# Shaping a minibinder against an SH2 domain-containing protein

The target is an SH2 domain-containing protein from Alphaproteobacteria, or possibly one domain of it. Its site centres on a tryptophan-bearing loop between arginine-rich strands.

Target sequence: MCTVDSALQDDCISLVQRRDAEGAYLIRIGTLQTVVTISLRRTWGSRTAFRQSHAIKTPRQPCPNWSCAPEAETPGDALRKAIIGLTMHYRKAVGEGHSPAEEWLVPGN

Starting binder, 94 residues: NLFSAADGRPPRSYAELVERLAAAARRNPVIDRILSEPDPDDPGEIPPDSITPAQARRLLRKIQRALATRPFSPTSRRNAEFVNRALRAALRQQ

Predicted starting complex, target first:
């Protein structure tokens, strides 16, 4: 089980602002300047759903990383899932020699 | 837990309605998603606490739209139909 605190410790992100009471977390990814907002909410089934202001689409992806299951059992797990969905693709593209570009961040849903 | 004949009775209150909806959503992630996702026509979220009759009508529209448009496994369809009946019964009495 992952806490909100531990989910925010990813080396690939910078925390811009944390609003625990609102379930909102403003982050930057790698060297990109765009602020990504991850918003958590409680579901009827006592899971945590998330929404993202932006999704990521690098040259290594056929389509943006829009999640088909944007939820987890706890807020920490949901936040970790959202962050990994962004950072995994960022790290892969950079590791394969692509230069980070703001255009990788596209509207979320 | 089973959706038994006891679950066929009308909820006695909106508090009981909320408990039944939450239980259905906990047991079935498809139901959870239907009840919890924002409606494109009405983007306000309906929190899983006390609800108003207007909010109950919005939930009813969400489940009815899903029953009309989404593919369901037989189990998920039965669960969605249970939710539909509970909402209709509660609104009829309130």

All structures and binding effects described here came from computation rather than measurement.

Initially, binder residues V18, L21, A25, L35, P48, I51 and L59 surrounded target W44, while polar side chains reached target R41, R47 and E71. Each design added swaps to the incumbent, the best binder so far. Below, residues belong to the binder unless marked as the target's.

## Helix 2 and the tryptophan pocket

Introduced into the starting binder, A22M+L35D produced a large loss in predicted binding. A22 had only grazed target W44 and G45, whereas L35 had rested against the tryptophan. The variant could not be placed reliably, plausibly because burying a charged aspartate beside an aromatic ring is costly.

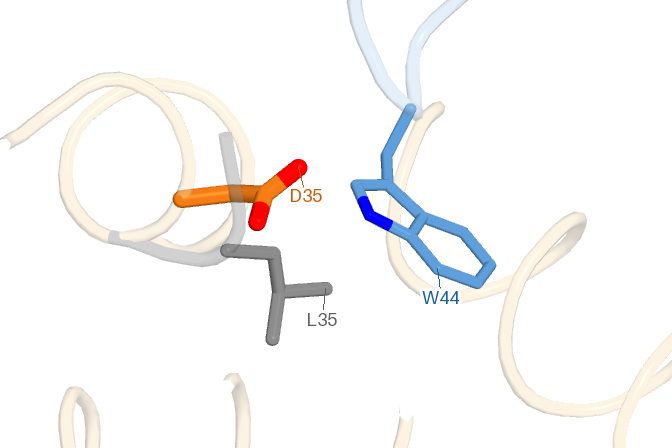
L35D overlaid on the incumbent's pose near target W44, with the old side chain gray, the new one orange and the target blue. Here and below, any dashes link polar atoms that lie close in one sampled model; the discussion ignores those that don't recur across predictions.

In the D32E+R33V variant, predicted recognition was far poorer than in the incumbent. D32 had hydrogen-bonded to target T43 and the backbone of target W44 and G45, and formed a salt bridge with target R47. R33 had paired with target E71. No dependable complex emerged: glutamate may be too long for that network, and valine cannot form a salt bridge.

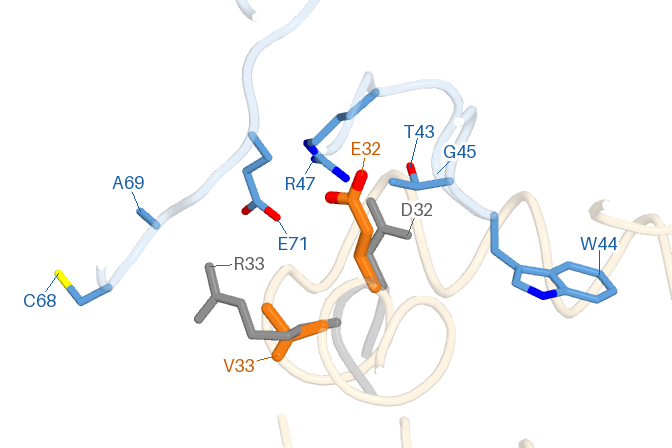
D32E+R33V overlaid near target T43, W44, G45, R47 and E71.

V18S+P47E left computed binding about flat, and the incumbent stayed. Serine touched target W44 as valine had, while position 47 traded a glancing contact with target W44 for one with target R42. Position 18 apparently did not require a hydrophobic side chain.

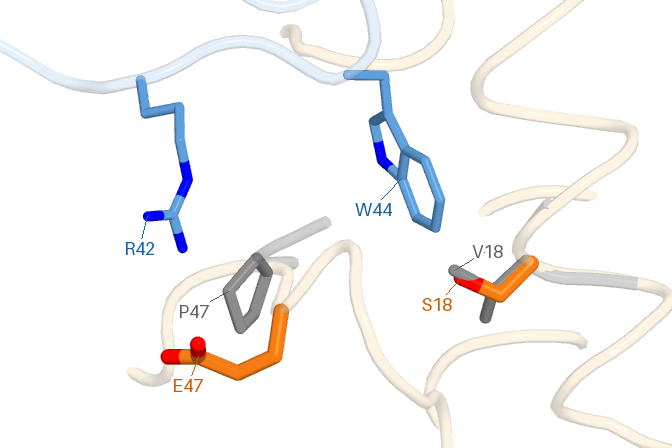
V18S+P47E beside target R42 and W44.

S36N+P48E caused a steep loss in modelled binding. S36 had lain against target T43 and hydrogen-bonded to target R41 and W44, while P48 had covered target T43 and W44. The new arrangement was uncertain, but asparagine may have crowded the serine's niche, and glutamate put charge on a packing surface.

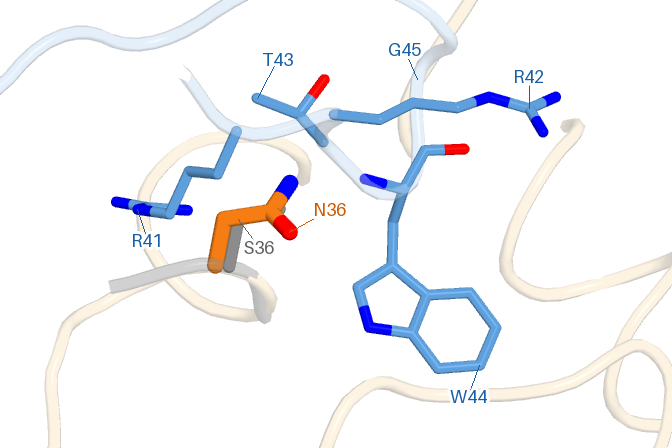
S36N overlaid along target R41 through G45.

With D32W+E37K, predicted recognition was much weaker, and no credible pose was found. E37 had merely brushed target R41, so the likelier cause was exchanging D32's polar network for a bulky, uncharged ring.

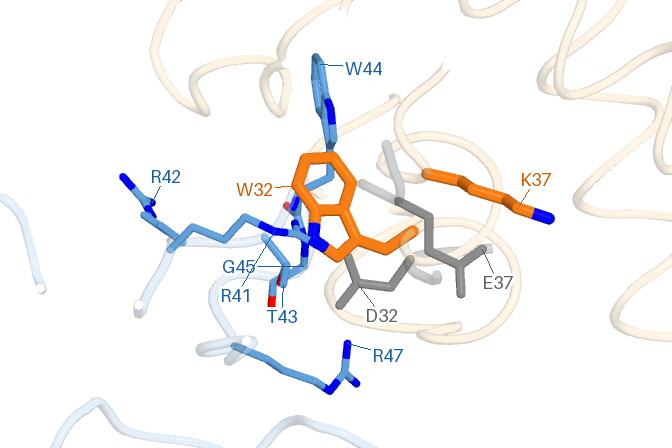
D32W+E37K overlaid near target R41, T43, W44 and R47.

R26L+D32E sent computed binding sharply down, leaving the complex unresolved. R26 had hydrogen-bonded to target S46 and, through its backbone, to target R47. A leucine side chain cannot make the first bond, though D32E, now shared by two steep losses, was also suspect.

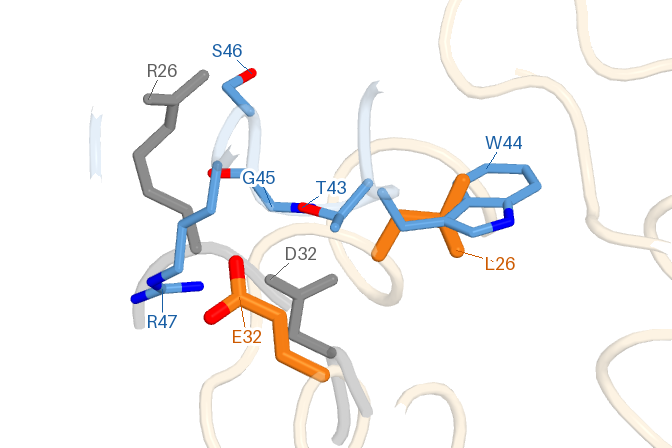
R26L+D32E overlaid along target T43 through R47.

Adding E37D+P48E produced a large predicted loss and no trustworthy pose. E37D kept the charge at a marginal contact with target R41. Suspicion therefore fell on replacing the rigid proline that had lain against target T43 and W44.

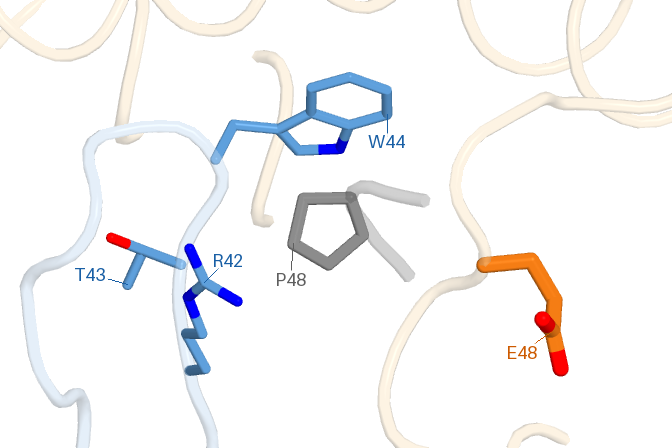
P48E overlaid near target R42, T43 and W44.

## Helix 1 and its neighbours

In the V18T+L21H variant, modelled recognition was far poorer. Both original residues had contacted target W44, and their replacements could not be located with confidence. Since position 18 had tolerated serine, the more polar histidine in place of L21 was the likelier problem.

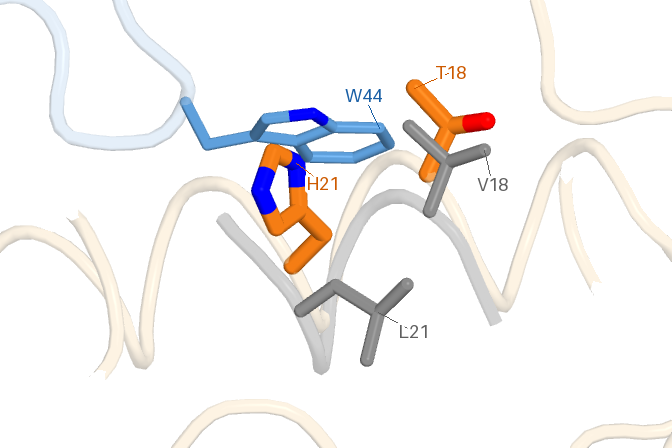
V18T+L21H overlaid beside target W44.

A25S+L35A drove predicted binding far down, with no settled pose. Both positions had lined the pocket for target W44, and A25's backbone had bonded to target R47. Making one wall more polar while shrinking another probably spoiled the fit.

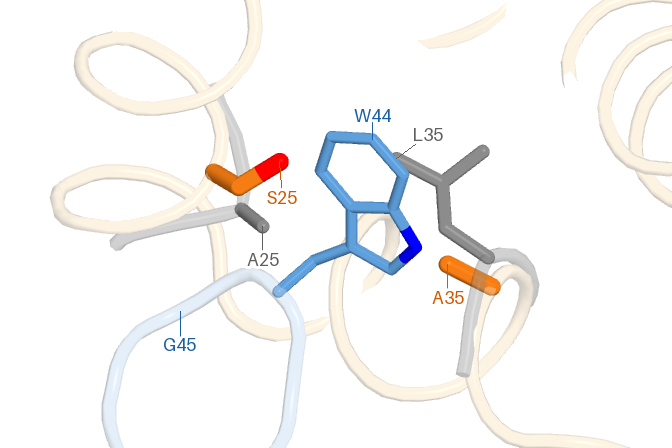
A25S+L35A overlaid near target W44 and G45.

Introduced into the incumbent, A22R+R57E produced a gain in predicted binding. Where alanine had scarcely reached target W44, R22 packed against it, as arginine's long chain and flat, positive tip are well suited to do. P47 also gained packing against target R42 and T43. Position 57 had no steady target contact before or after, so R22 offered the more direct explanation, although neither swap was tested alone. Both were carried forward.

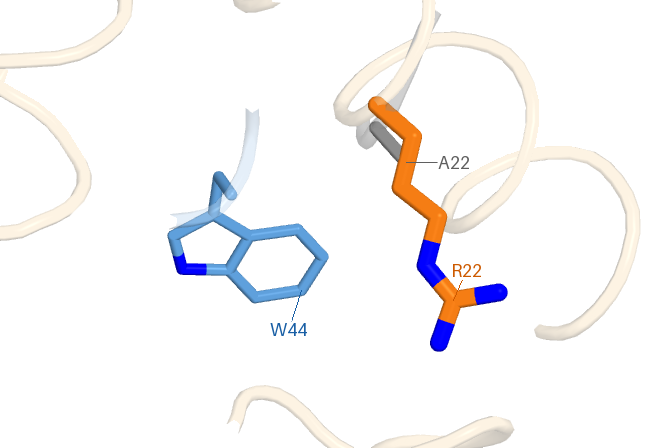
A22R beside target W44.

With R26W+S36D, computed recognition was far poorer than in this new incumbent. There, R26 had rested on target G45 and S36 had bonded to the backbone of target W44. No reliable pose showed what changed, but a broad ring or a partly buried charge could each fit badly against that loop.

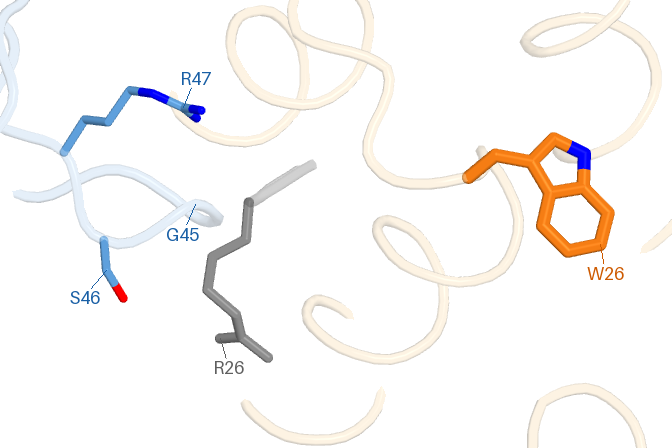
R26W overlaid near target G45, S46 and R47.

A25G+R33K lowered predicted binding greatly and left the placement uncertain. Glycine removed the methyl group facing target W44 and may have loosened helix 1. Lysine kept the charge that had paired with target E71, but with less reach.

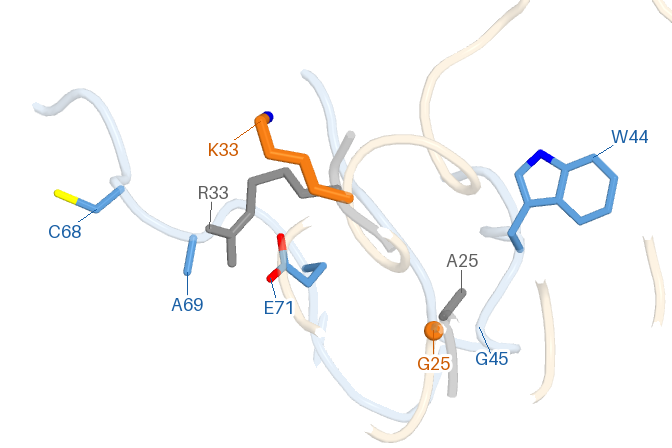
A25G+R33K overlaid near target W44, G45 and E71.

R22S+R26K produced a loss in modelled binding. K26 preserved arginine's contacts with target G45 and R47, but S22 only skimmed target W44 and G45, and P47 lost its packing against target R42. This supported the inference that a long side chain at 22 was useful.

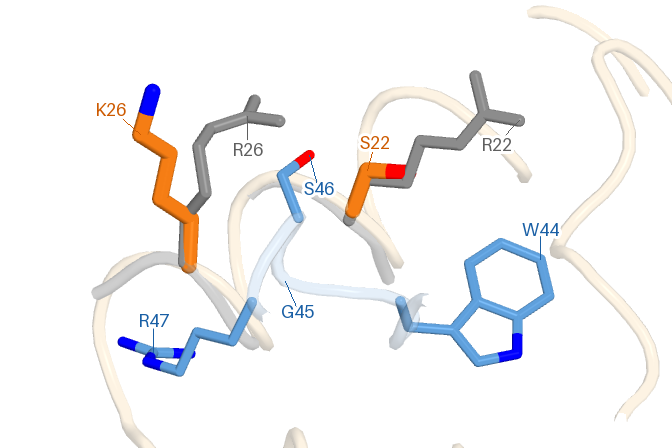
R22S+R26K beside target W44 through R47.

## Around the target loop and its flanking strands

In the D32M+I46W variant, predicted recognition was far weaker, without a convincing complex. I46 had made only slight contact with target R42 in the incumbent. Tryptophan there may have been too bulky, but methionine's inability to reproduce D32's polar bonds was the simpler explanation.

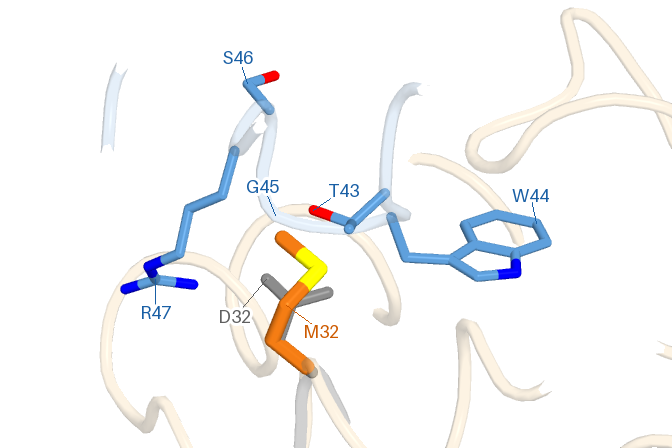
D32M overlaid along target T43 through R47.

R26Q+S36F took computed binding far below the incumbent's, and no clear pose remained. Glutamine shortened and neutralized the side chain over target G45, while phenylalanine probably overfilled the serine's space beside target T43.

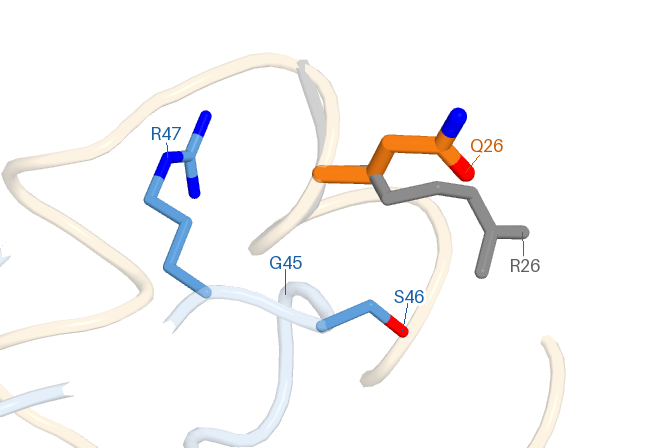
R26Q overlaid near target G45, S46 and R47.

Adding L35K+E37D brought a large predicted loss and an undetermined pose. E37 had hardly met target R41, whereas L35 had pressed against target W44. Aspartate, alanine and lysine at 35 had now all accompanied steep losses, suggesting a need for hydrophobic bulk.

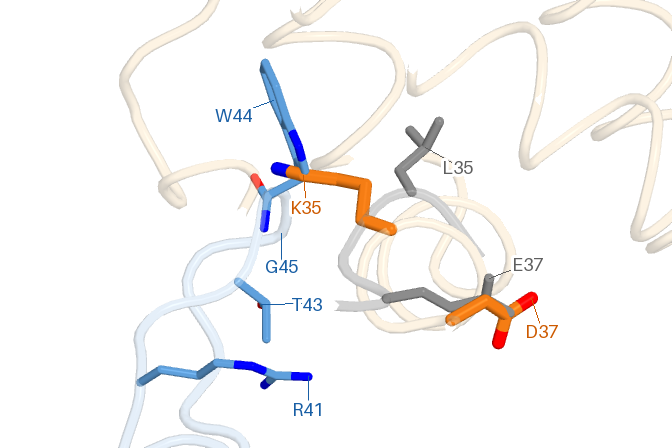
L35K+E37D overlaid near target R41, T43, W44 and G45.

With R26Q+L59F, modelled recognition was far poorer. Q26 kept the backbone bond to target R47 but lost the packing on target G45, and P47 no longer packed against target R42 and T43. F59 met target W44 as leucine had. Its larger ring may have distorted the pocket, but the contacts did not establish which swap cost more.

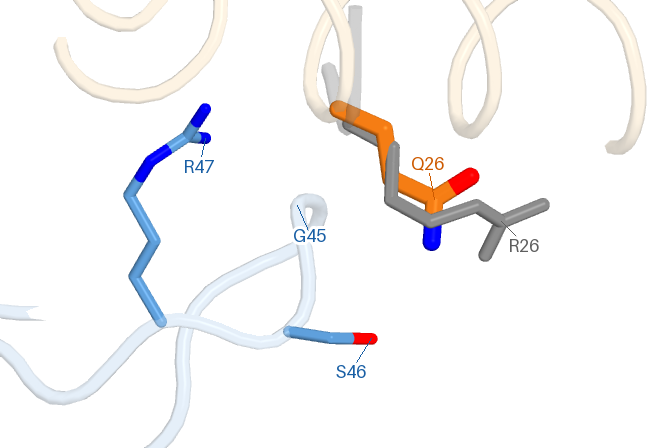
R26Q beside target G45, S46 and R47.

P29R+I46E moved predicted binding up, and both swaps were kept. R29 lay against target R47, as proline had. Where isoleucine had only grazed target R42, E46 packed against target R41 and R42 and hydrogen-bonded to the latter's backbone. V18 meanwhile lost its packing on target W44. An acidic residue plausibly suited this arginine-rich strand, although no salt bridge from E46 appeared and R29 may have contributed too.

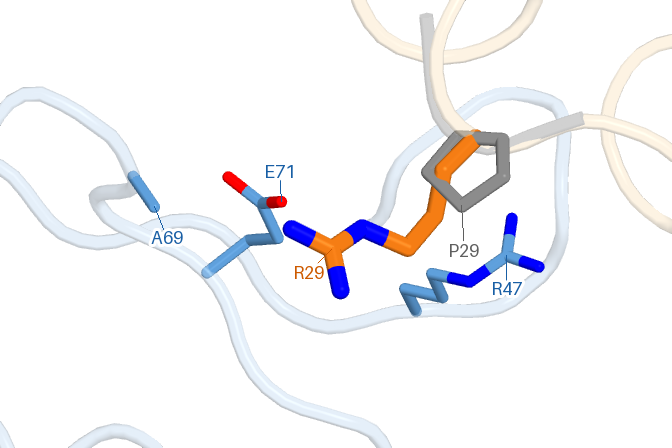
P29R beside target R47, A69 and E71.

## The interface as a whole

The best design carried A22R+P29R+I46E+R57E and was predicted to bind far better than the start.

Its sequence: NLFSAADGRPPRSYAELVERLRAAARRNRVIDRILSEPDPDDPGEEPPDSITPAQAERLLRKIQRALATRPFSPTSRRNAEFVNRALRAALRQQ

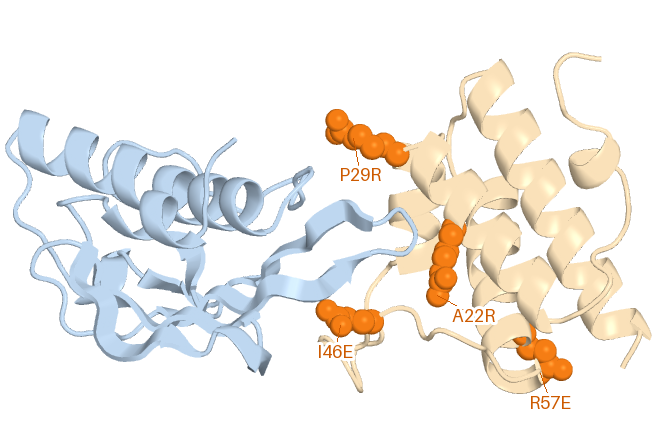
The whole final complex, with the target pale blue, the binder pale orange and the side chains changed from the start as orange spheres.

The predictions favored enclosing target W44 with nonpolar L21, A25, L35, P48, I51 and L59, joined by a long arginine at 22. Around that pocket they favored aspartate at 32 for the target loop and target R47, a small serine at 36, a long basic residue at 26 over target G45, and arginine at 33 opposite target E71. In the best design, E46 and P47 extended the interface along target R41 and R42, while R29 covered target R47.

Because every swap came in a pair, these individual preferences remain inferences. The predictions argued against adding charge at 35 or 48, shrinking the pocket residues at 22, 25 and 35, making L21 polar, enlarging S36, or replacing D32, even with glutamate.